# Reshaping a nanobody interface against acylphosphatase

The target was an acylphosphatase from Bacillota, a small enzyme that hydrolyzes acyl phosphates. The site spanned a helix and the neighboring strands, mixing hydrophobic and polar side chains.

Target sequence: MKRYYILFEGRVQQVGFRSFVAMIAIRHQLTGTVQNLDNGMVACYLQGKQENINHTLDIILKGNQFIHVTNYRLKEVPFQKQEHKFVILY

Starting nanobody: QVQLQESGGGLVQPGGSLRLSCAASGSISSLISVGWYRQPPGKQREWVATIFRTGSLRYADSVKGRFAISRDNAKNTVYLQMNDLKPEDTAVYYCNARSWRSESWGQGTQVTVSS

Modelled complex:
């Protein structure tokens, strides 16, 4: 079980990105959050099994016709045992 | 942590072509992404192109249609084919690799586009 903080850049706001991330994360049994930042980036916490996080990030980075991640940064952060769902923060 | 070595830079006339190589010291198939960045003289480093583990490609607007990123997993090498080069493409080009644990940068290769 791992937890990551990820910053996304690109066409990631006002294109359905938070809902896209939440849908994929829930499908892969992950917990965490996704939130638009004032600087146009999107901040995300993903927590769960490493292989499920791998698949989730691959789908996010592939995007779709509206969602285009151009850059990202990530780091591993401490696991949060009390986190049991994936939440979109507004 | 993977080590990266760029090569293929040089002096070229406007409209010319160069192919940059980024050789990795280990397997690139486990990396999340490999990308190219550049630092023009007196300017901040800027993103150029990325290839993701899935094969998806991304390009900065300034290089779309002129540059092509590709990889050869067997050789642990990523390439940047640069066509129709312009003076504003003059920069030190850096290779960048990201994994879940680390980020690696090469030492850079100089590209100079001049008449």
């Amino acid at each position: 079980m791992k937890r990551y903080y990820i910053l996304f850049e690109g066409r990631v706001q006002q294109v359905g990105f938070r809902s896209f991330v939440a849908m994929i994360a829930i499908r892969h049994q992950l917990t965490g959050t996704v939130q638009n930042l004032d600087n146009g980036m999107v901040a995300c916490y993903l927590q769960g099994k490493q292989e499920n996080i791998n698949h989730t990030l691959d789908i996010i980075l592939k995007g779709n016709q509206f969602i285009h991640v151009t850059n990202y940064r990530l780091k591993e952060v401490p696991f949060q045992k009390q986190e049991h769902k994936f939440v979109i923060l507004y | 942590q993977v080590q990266l070595q760029e090569s293929g830079g040089g002096l070229v006339q406007p409209g010319g072509s160069l192919r940059l190589s980024c050789a990795a010291s280990g397997s690139i198939s486990s990396l999340i992404s490999v990308g190219w960045y550049r630092q023009p003289p007196g300017k901040q480093r800027e993103w150029v192109a990325t290839i993701f583990r899935t094969g998806s490609l991304r390009y900065a607007d300034s290089v779309k249609g002129r540059f092509a990123i590709s990889r050869d997993n067997a050789k642990n090498t990523v390439y940047l084919q640069m066509n129709d080069l312009k003076p504003e493409d003059t920069a030190v080009y850096y290779c960048n690799a990201r994994s879940w644990r680390s980020e690696s940068w090469g030492q850079g290769t100089q590209v100079t586009v001049s008449s």

All structures were computed, so every effect on binding described here is a prediction, not a measurement. Numbering runs sequentially along each chain, without an antibody scheme. Substitutions were always in the binder, and each mutant was compared with the parent sequence, the best design up to that point.

## Around target Tyr72

The first mutant combined Ile32Leu, Ser56Ala and Arg98Lys. Binder Ile32 lay against target Leu57 and Tyr72, and Ser56 grazed target Lys62. Binder Arg98 rested on target Tyr72, hydrogen-bonding to its backbone and to target Asn71, near the like-charged target Arg73. Introduced into the parent sequence, the set produced a predicted loss in binding. Leu32 added target Leu74 to its contacts, Ala56 had no steady partner, and Lys98 shed both the backbone bond and the charge conflict. These mixed changes did not clearly explain the loss.

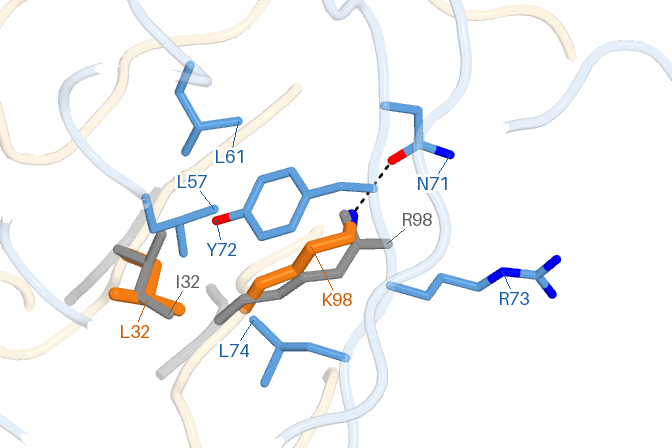
Arg98Lys and Ile32Leu near target Leu57, Asn71 and Tyr72, with old side chains gray, new ones orange and target residues blue. Throughout, dashed lines are the polar contacts of just the one model drawn; only those that persist from model to model count as bonds in the text.

Ile32Ser, Phe52Met and Arg98Glu altered three residues touching target Tyr72, with Phe52 also meeting target Leu61. For predicted binding, the combination was highly detrimental. The nanobody could not be placed reliably, perhaps because too much hydrophobic cover around the tyrosine was gone.

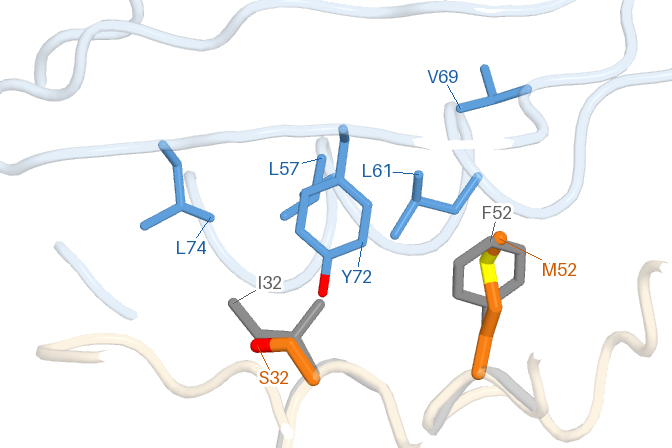
Phe52Met and Ile32Ser, overlaid on the parent's pose beside target Leu57, Leu61 and Tyr72.

## The helix end and exposed backbone

Thr54Asp and Arg58Ile were tried with Arg98Lys. In CDR2, Thr54 touched target Asp58, while binder Arg58 hydrogen-bonded to the backbone of target Leu61, Lys62 and Val69. These substitutions probably impaired binding severely, according to the model. Asp54 formed a salt bridge with target Lys62 but sat near the negative target Asp58. Ile58, whose side chain cannot donate hydrogen bonds, merely brushed target Val69, and binder Ser33 and Phe52 lost their packing against target Tyr72. Both repulsion and missing backbone bonds may have contributed.

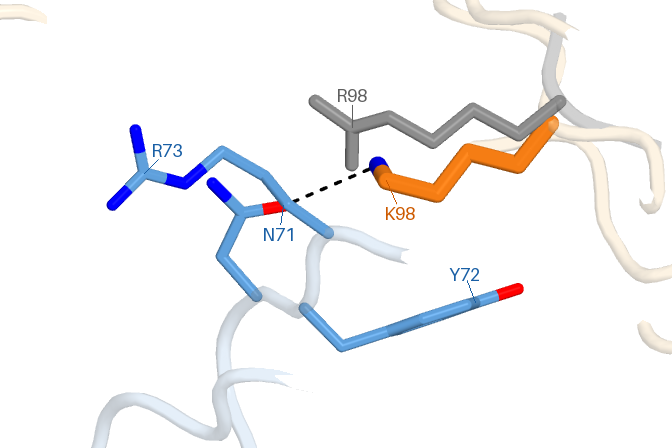
Arg98Lys beside target Asn71, Tyr72 and Arg73.

Arg58Lys and Arg98Gln replaced both arginines that bonded to the target's backbone. In the parent sequence, they produced a large loss in computed binding. Lys58 made only glancing contacts, and Gln98 lay against target Tyr72 and Leu74 without hydrogen bonds. Positive charge alone apparently could not reproduce the bonds of Arg58, whose broad guanidinium group can reach several carbonyls at once.

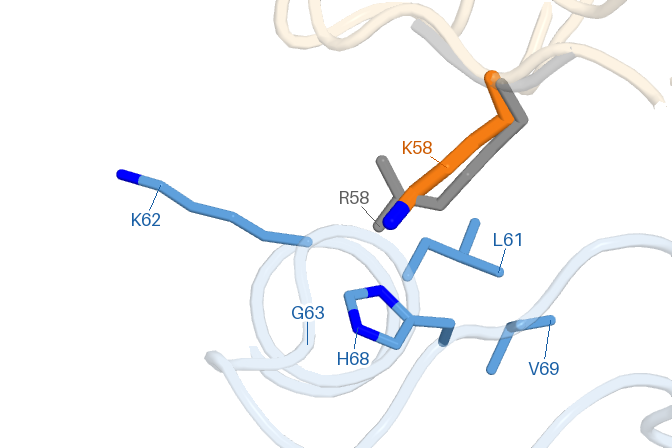
Arg58Lys among target Leu61, Lys62, His68 and Val69.

## The hydrophobic patch between helix and strands

Arg98Lys, Trp100Leu and Arg101Glu all fell in CDR3. Arg98 held target Asn71 and Tyr72, while Trp100 covered target Tyr4, Ile53, Asn54, Leu57 and Leu74 and hydrogen-bonded to that asparagine. Arg101 had no lasting partner. As far as predicted binding went, the trio was beneficial, and this mutant became the parent sequence.

Leu100 kept most of the patch, trading target Leu57 for Gln50. Glu101 hydrogen-bonded to that glutamine, and binder Arg53 gained a bond to target Asn54. Lys98 retained only its packing against target Tyr72, and binder Ile32 lost target Leu57. The smaller leucine may have let its polar neighbors engage the helix, although no substitution could be credited alone.

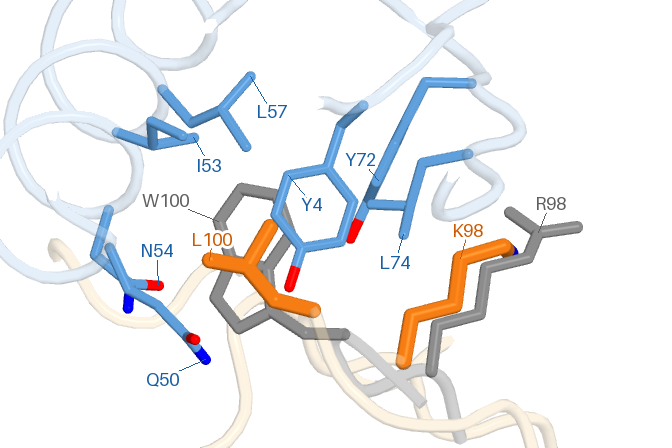
Trp100Leu and Arg98Lys with target Tyr4, Gln50, Ile53, Asn54, Tyr72 and Leu74.

Ile32Leu and Ser56Ala were then tested where Ile32 touched only target Tyr72 and Ser56 still skimmed target Lys62. In the model, the pair probably improved binding, and both were carried forward. Leu32 regained target Leu57, a plausible source of the gain. Ala56 stayed in light contact with target Lys62, and binder Arg58 lost its bond to target Leu61. The same pair had been part of the first mutant, which suggests that its value depended on the accompanying CDR3.

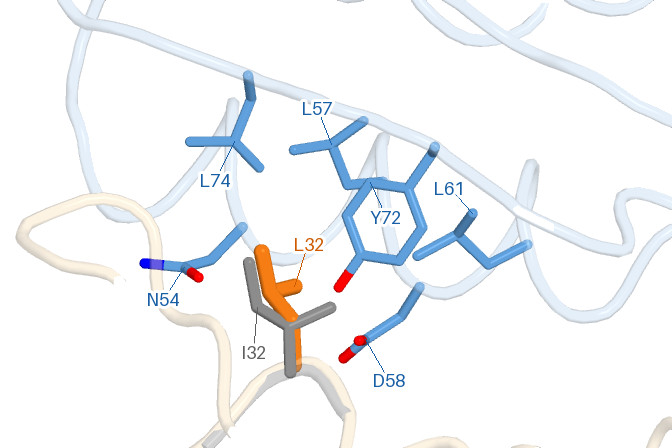
Ile32Leu near target Leu57, Leu61 and Tyr72.

Leu32Phe, Thr54Ala and Leu100Phe came next. Leu32 bridged target Leu57 and Tyr72, Thr54 met target Asp58 and Lys62, and Leu100 occupied the patch around target Ile53. Together they produced a large predicted loss in binding. Both rings found hydrophobic partners, but Ala54 lost target Lys62, the bonds to target Asn54 and Gln50 disappeared, and binder Tyr37 no longer pressed against target Asn71. The added bulk may have displaced the surrounding polar contacts.

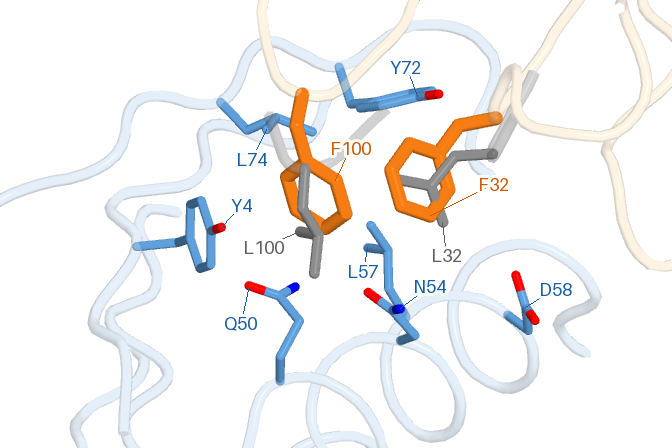
Leu100Phe and Leu32Phe against target Tyr4, Leu57, Tyr72 and Leu74.

Another mutant carried Arg53Thr, Ala56Gly and Glu101Asp. Arg53 had a salt bridge to target Asp58 and a bond to target Asn54, Ala56 brushed target Lys62, and Glu101 bonded to target Gln50. For modeled binding, the set was strongly detrimental. No dependable pose emerged, possibly because the shorter side chains could not reach the helix.

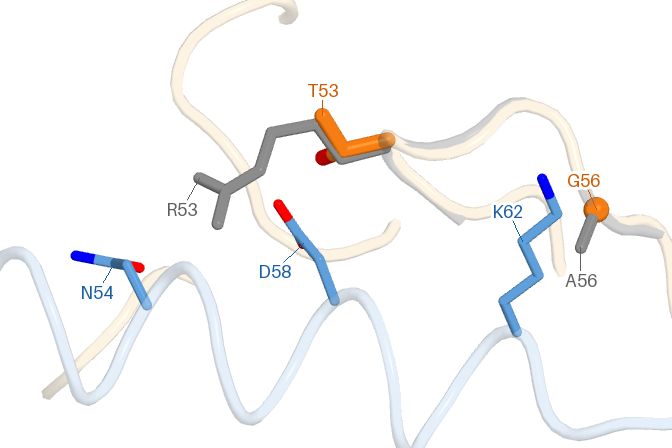
Arg53Thr and Ala56Gly, superimposed on the parent's pose near target Asn54, Asp58 and Lys62.

Ser33Ala removed a hydroxyl that bonded to target Tyr72, while Leu100Trp returned tryptophan to the leucine's place by target Tyr4 and Ile53. The pair was predicted to impair binding greatly. Trp100 recovered its original contacts, and bonds to target Leu61 and Asn71 returned. However, Ala33 could not bond to the tyrosine, and binder Arg53 and Glu101 lost their bonds to target Asn54 and Gln50. Those two helix bonds had also vanished with Phe100, suggesting that a ring here disturbed them.

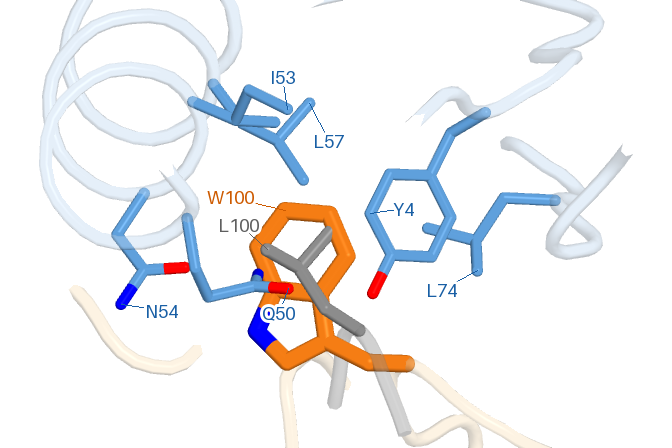
Leu100Trp among target Tyr4, Gln50, Ile53, Asn54, Leu57 and Leu74.

## The strand from target Thr70 to Leu74

Leu32Gly and Lys98Phe changed two side chains resting on target Tyr72. Placed in the parent sequence, they produced a steep loss in expected binding, and the pose became uncertain. Glycine may have left a gap over target Leu57, or the rigid phenylalanine may have fitted poorly.

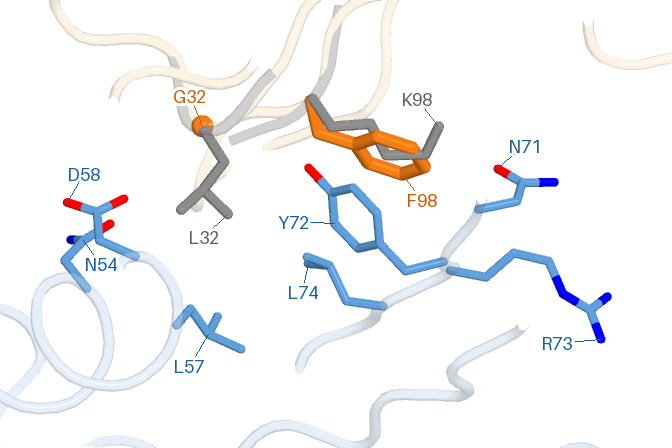
Lys98Phe and Leu32Gly, laid over the parent's pose by target Leu57, Asn71, Tyr72 and Arg73.

Leu32Val and Ser33Arg altered the CDR1 contacts with target Tyr72, and the accompanying Ser99Arg replaced a residue that grazed target Leu74. In terms of predicted binding, this was very detrimental. There was no trustworthy complex to inspect, but valine has less reach than leucine, and arginine may have overfilled the space at position 33.

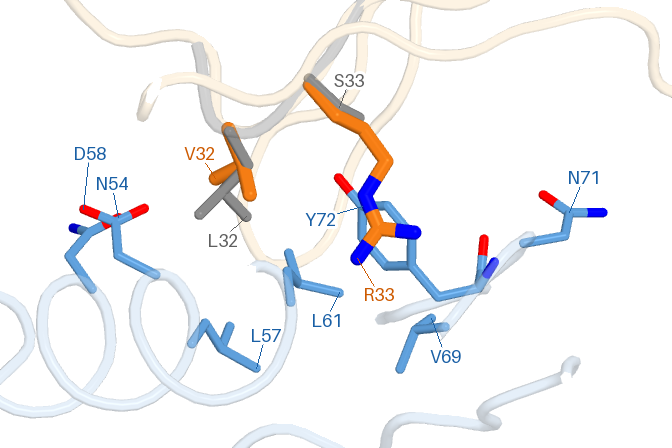
Leu32Val and Ser33Arg, overlaid on the parent's pose near target Leu57, Leu61 and Tyr72.

Ser99Arg was also paired with Thr50Ile, at positions lightly touching target Leu74 and Thr70, respectively. This probably made no real difference to modeled binding, and the parent sequence was kept. Both new side chains remained marginal contacts, though binder Arg58 now leaned on target His68. The apparent tolerance of Arg99 pointed to the CDR1 substitutions as the likelier problem in the preceding mutant.

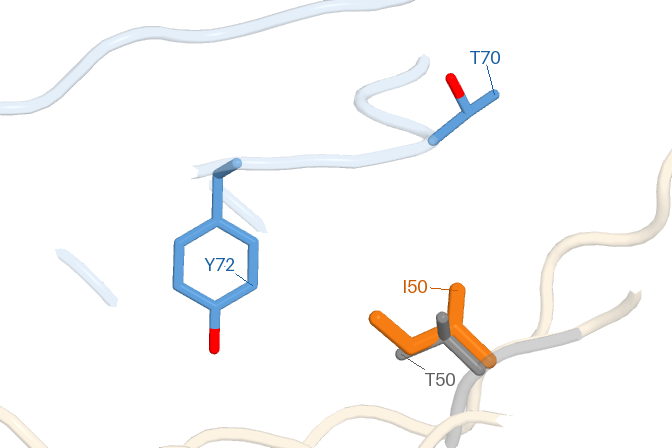
Thr50Ile beside target Thr70 and Tyr72.

## Along the helix face

Phe52Trp, Ser99Tyr and Leu100Glu changed the ring lying against target Leu61 and Tyr72, the serine near target Leu74, and the leucine over target Ile53. Introduced together, they produced a large computed loss in binding, with no well-defined placement. Crowding at position 52 or a charge on the hydrophobic patch could have been responsible.

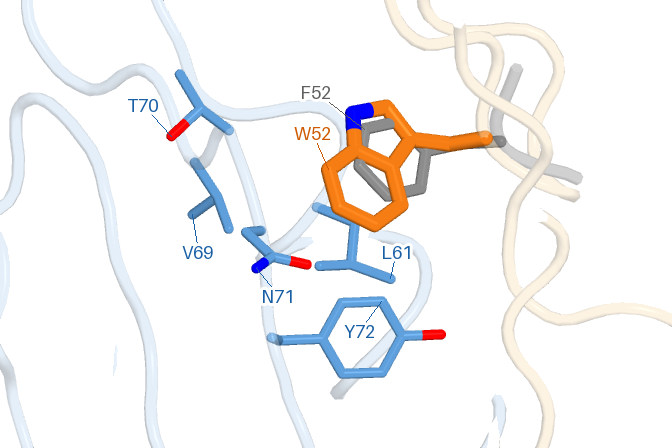
Phe52Trp near target Leu61, Val69 and Tyr72.

Arg53Tyr, Arg58Tyr and Glu101Ser replaced the partners of target Asn54 and Asp58, the backbone of target Lys62 and Val69, and target Gln50, respectively. For expected binding, the mutant was severely detrimental. Its orientation was unresolved, plausibly because so much of the polar network was removed at once.

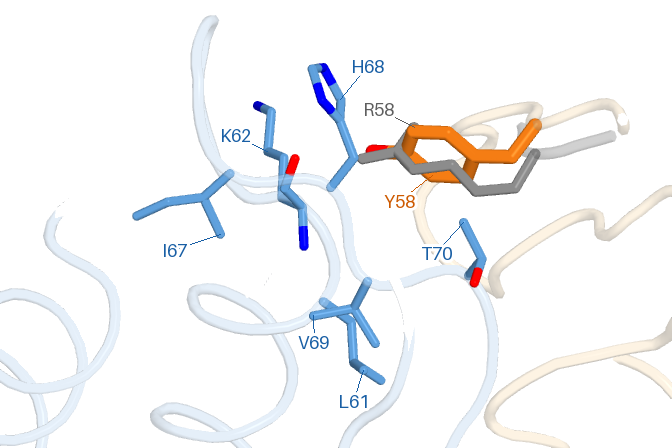
Arg58Tyr near target Lys62, His68 and Val69.

Ser33Thr, Phe52Leu and Ser99Glu involved two contacts with target Tyr72 and a faint one with target Leu74. They probably impaired binding sharply, as modeled. No reliable arrangement was found, so the cause was unclear, though added branching and a lost aromatic ring could have spoiled the fit around the tyrosine.

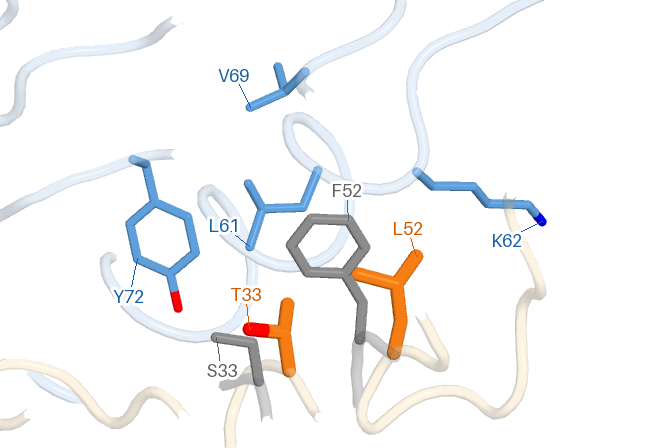
Phe52Leu and Ser33Thr beside target Leu61 and Tyr72.

Leu32Asn and Leu100Glu put polar groups where leucines had covered target Leu57, Tyr72 and the patch around target Ile53. In the parent sequence, they produced a major predicted loss in binding and left no convincing pose. Burying an amide and a carboxylate against largely nonpolar surfaces likely cost too much hydration.

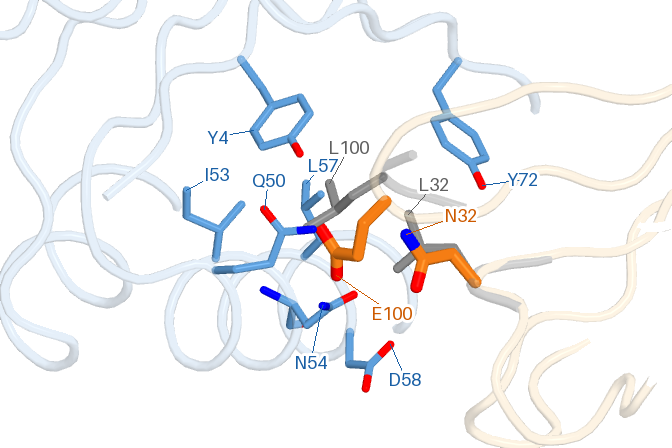
Leu100Glu and Leu32Asn, superimposed on the parent's pose by target Tyr4, Ile53, Leu57 and Tyr72.

## The whole interface

The best design carried Ile32Leu, Ser56Ala, Arg98Lys, Trp100Leu and Arg101Glu. It had a confidently modeled interface and was predicted to bind far better than the starting nanobody.

Final sequence: QVQLQESGGGLVQPGGSLRLSCAASGSISSLLSVGWYRQPPGKQREWVATIFRTGALRYADSVKGRFAISRDNAKNTVYLQMNDLKPEDTAVYYCNAKSLESESWGQGTQVTVSS

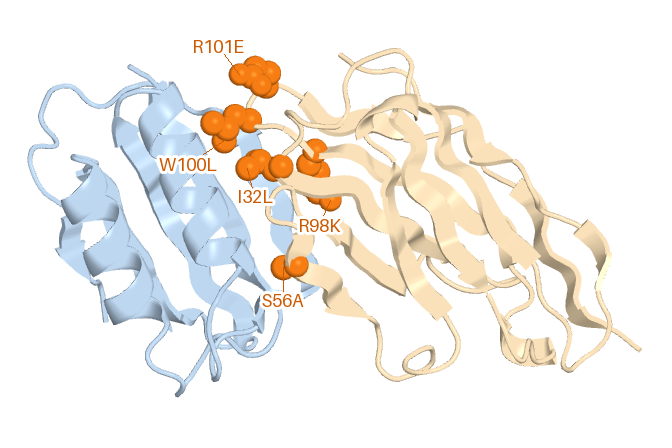
The final complex, with the target pale blue, the binder pale orange and the side chains that differ from the start as orange spheres.

The predictions favored a close-fitting hydrophobic center. Binder Leu32, Ser33, Phe52 and Lys98 surrounded target Tyr72, with the serine supplying a hydrogen bond, while Leu100 covered target Tyr4, Ile53 and Leu74. Leu100 and Glu101 stood out as a pair, being all that separated the best design from the first mutant.

Around that center, the predictions favored long polar side chains: Arg53 for target Asn54 and Asp58, Arg58 for the target's backbone, and Glu101 for target Gln50. Binder Thr54 rested against the helix, and framework Tyr37 and Trp47, never varied, met target Asn71 and Thr70. Binder positions 50, 56 and 99 appeared peripheral.

Since substitutions always came in groups, the cautions are inferences. The models argued against rings or polar groups in place of the leucines at 32 and 100, shrinking residue 32, replacing Ser33 or Phe52, and giving up either CDR2 arginine.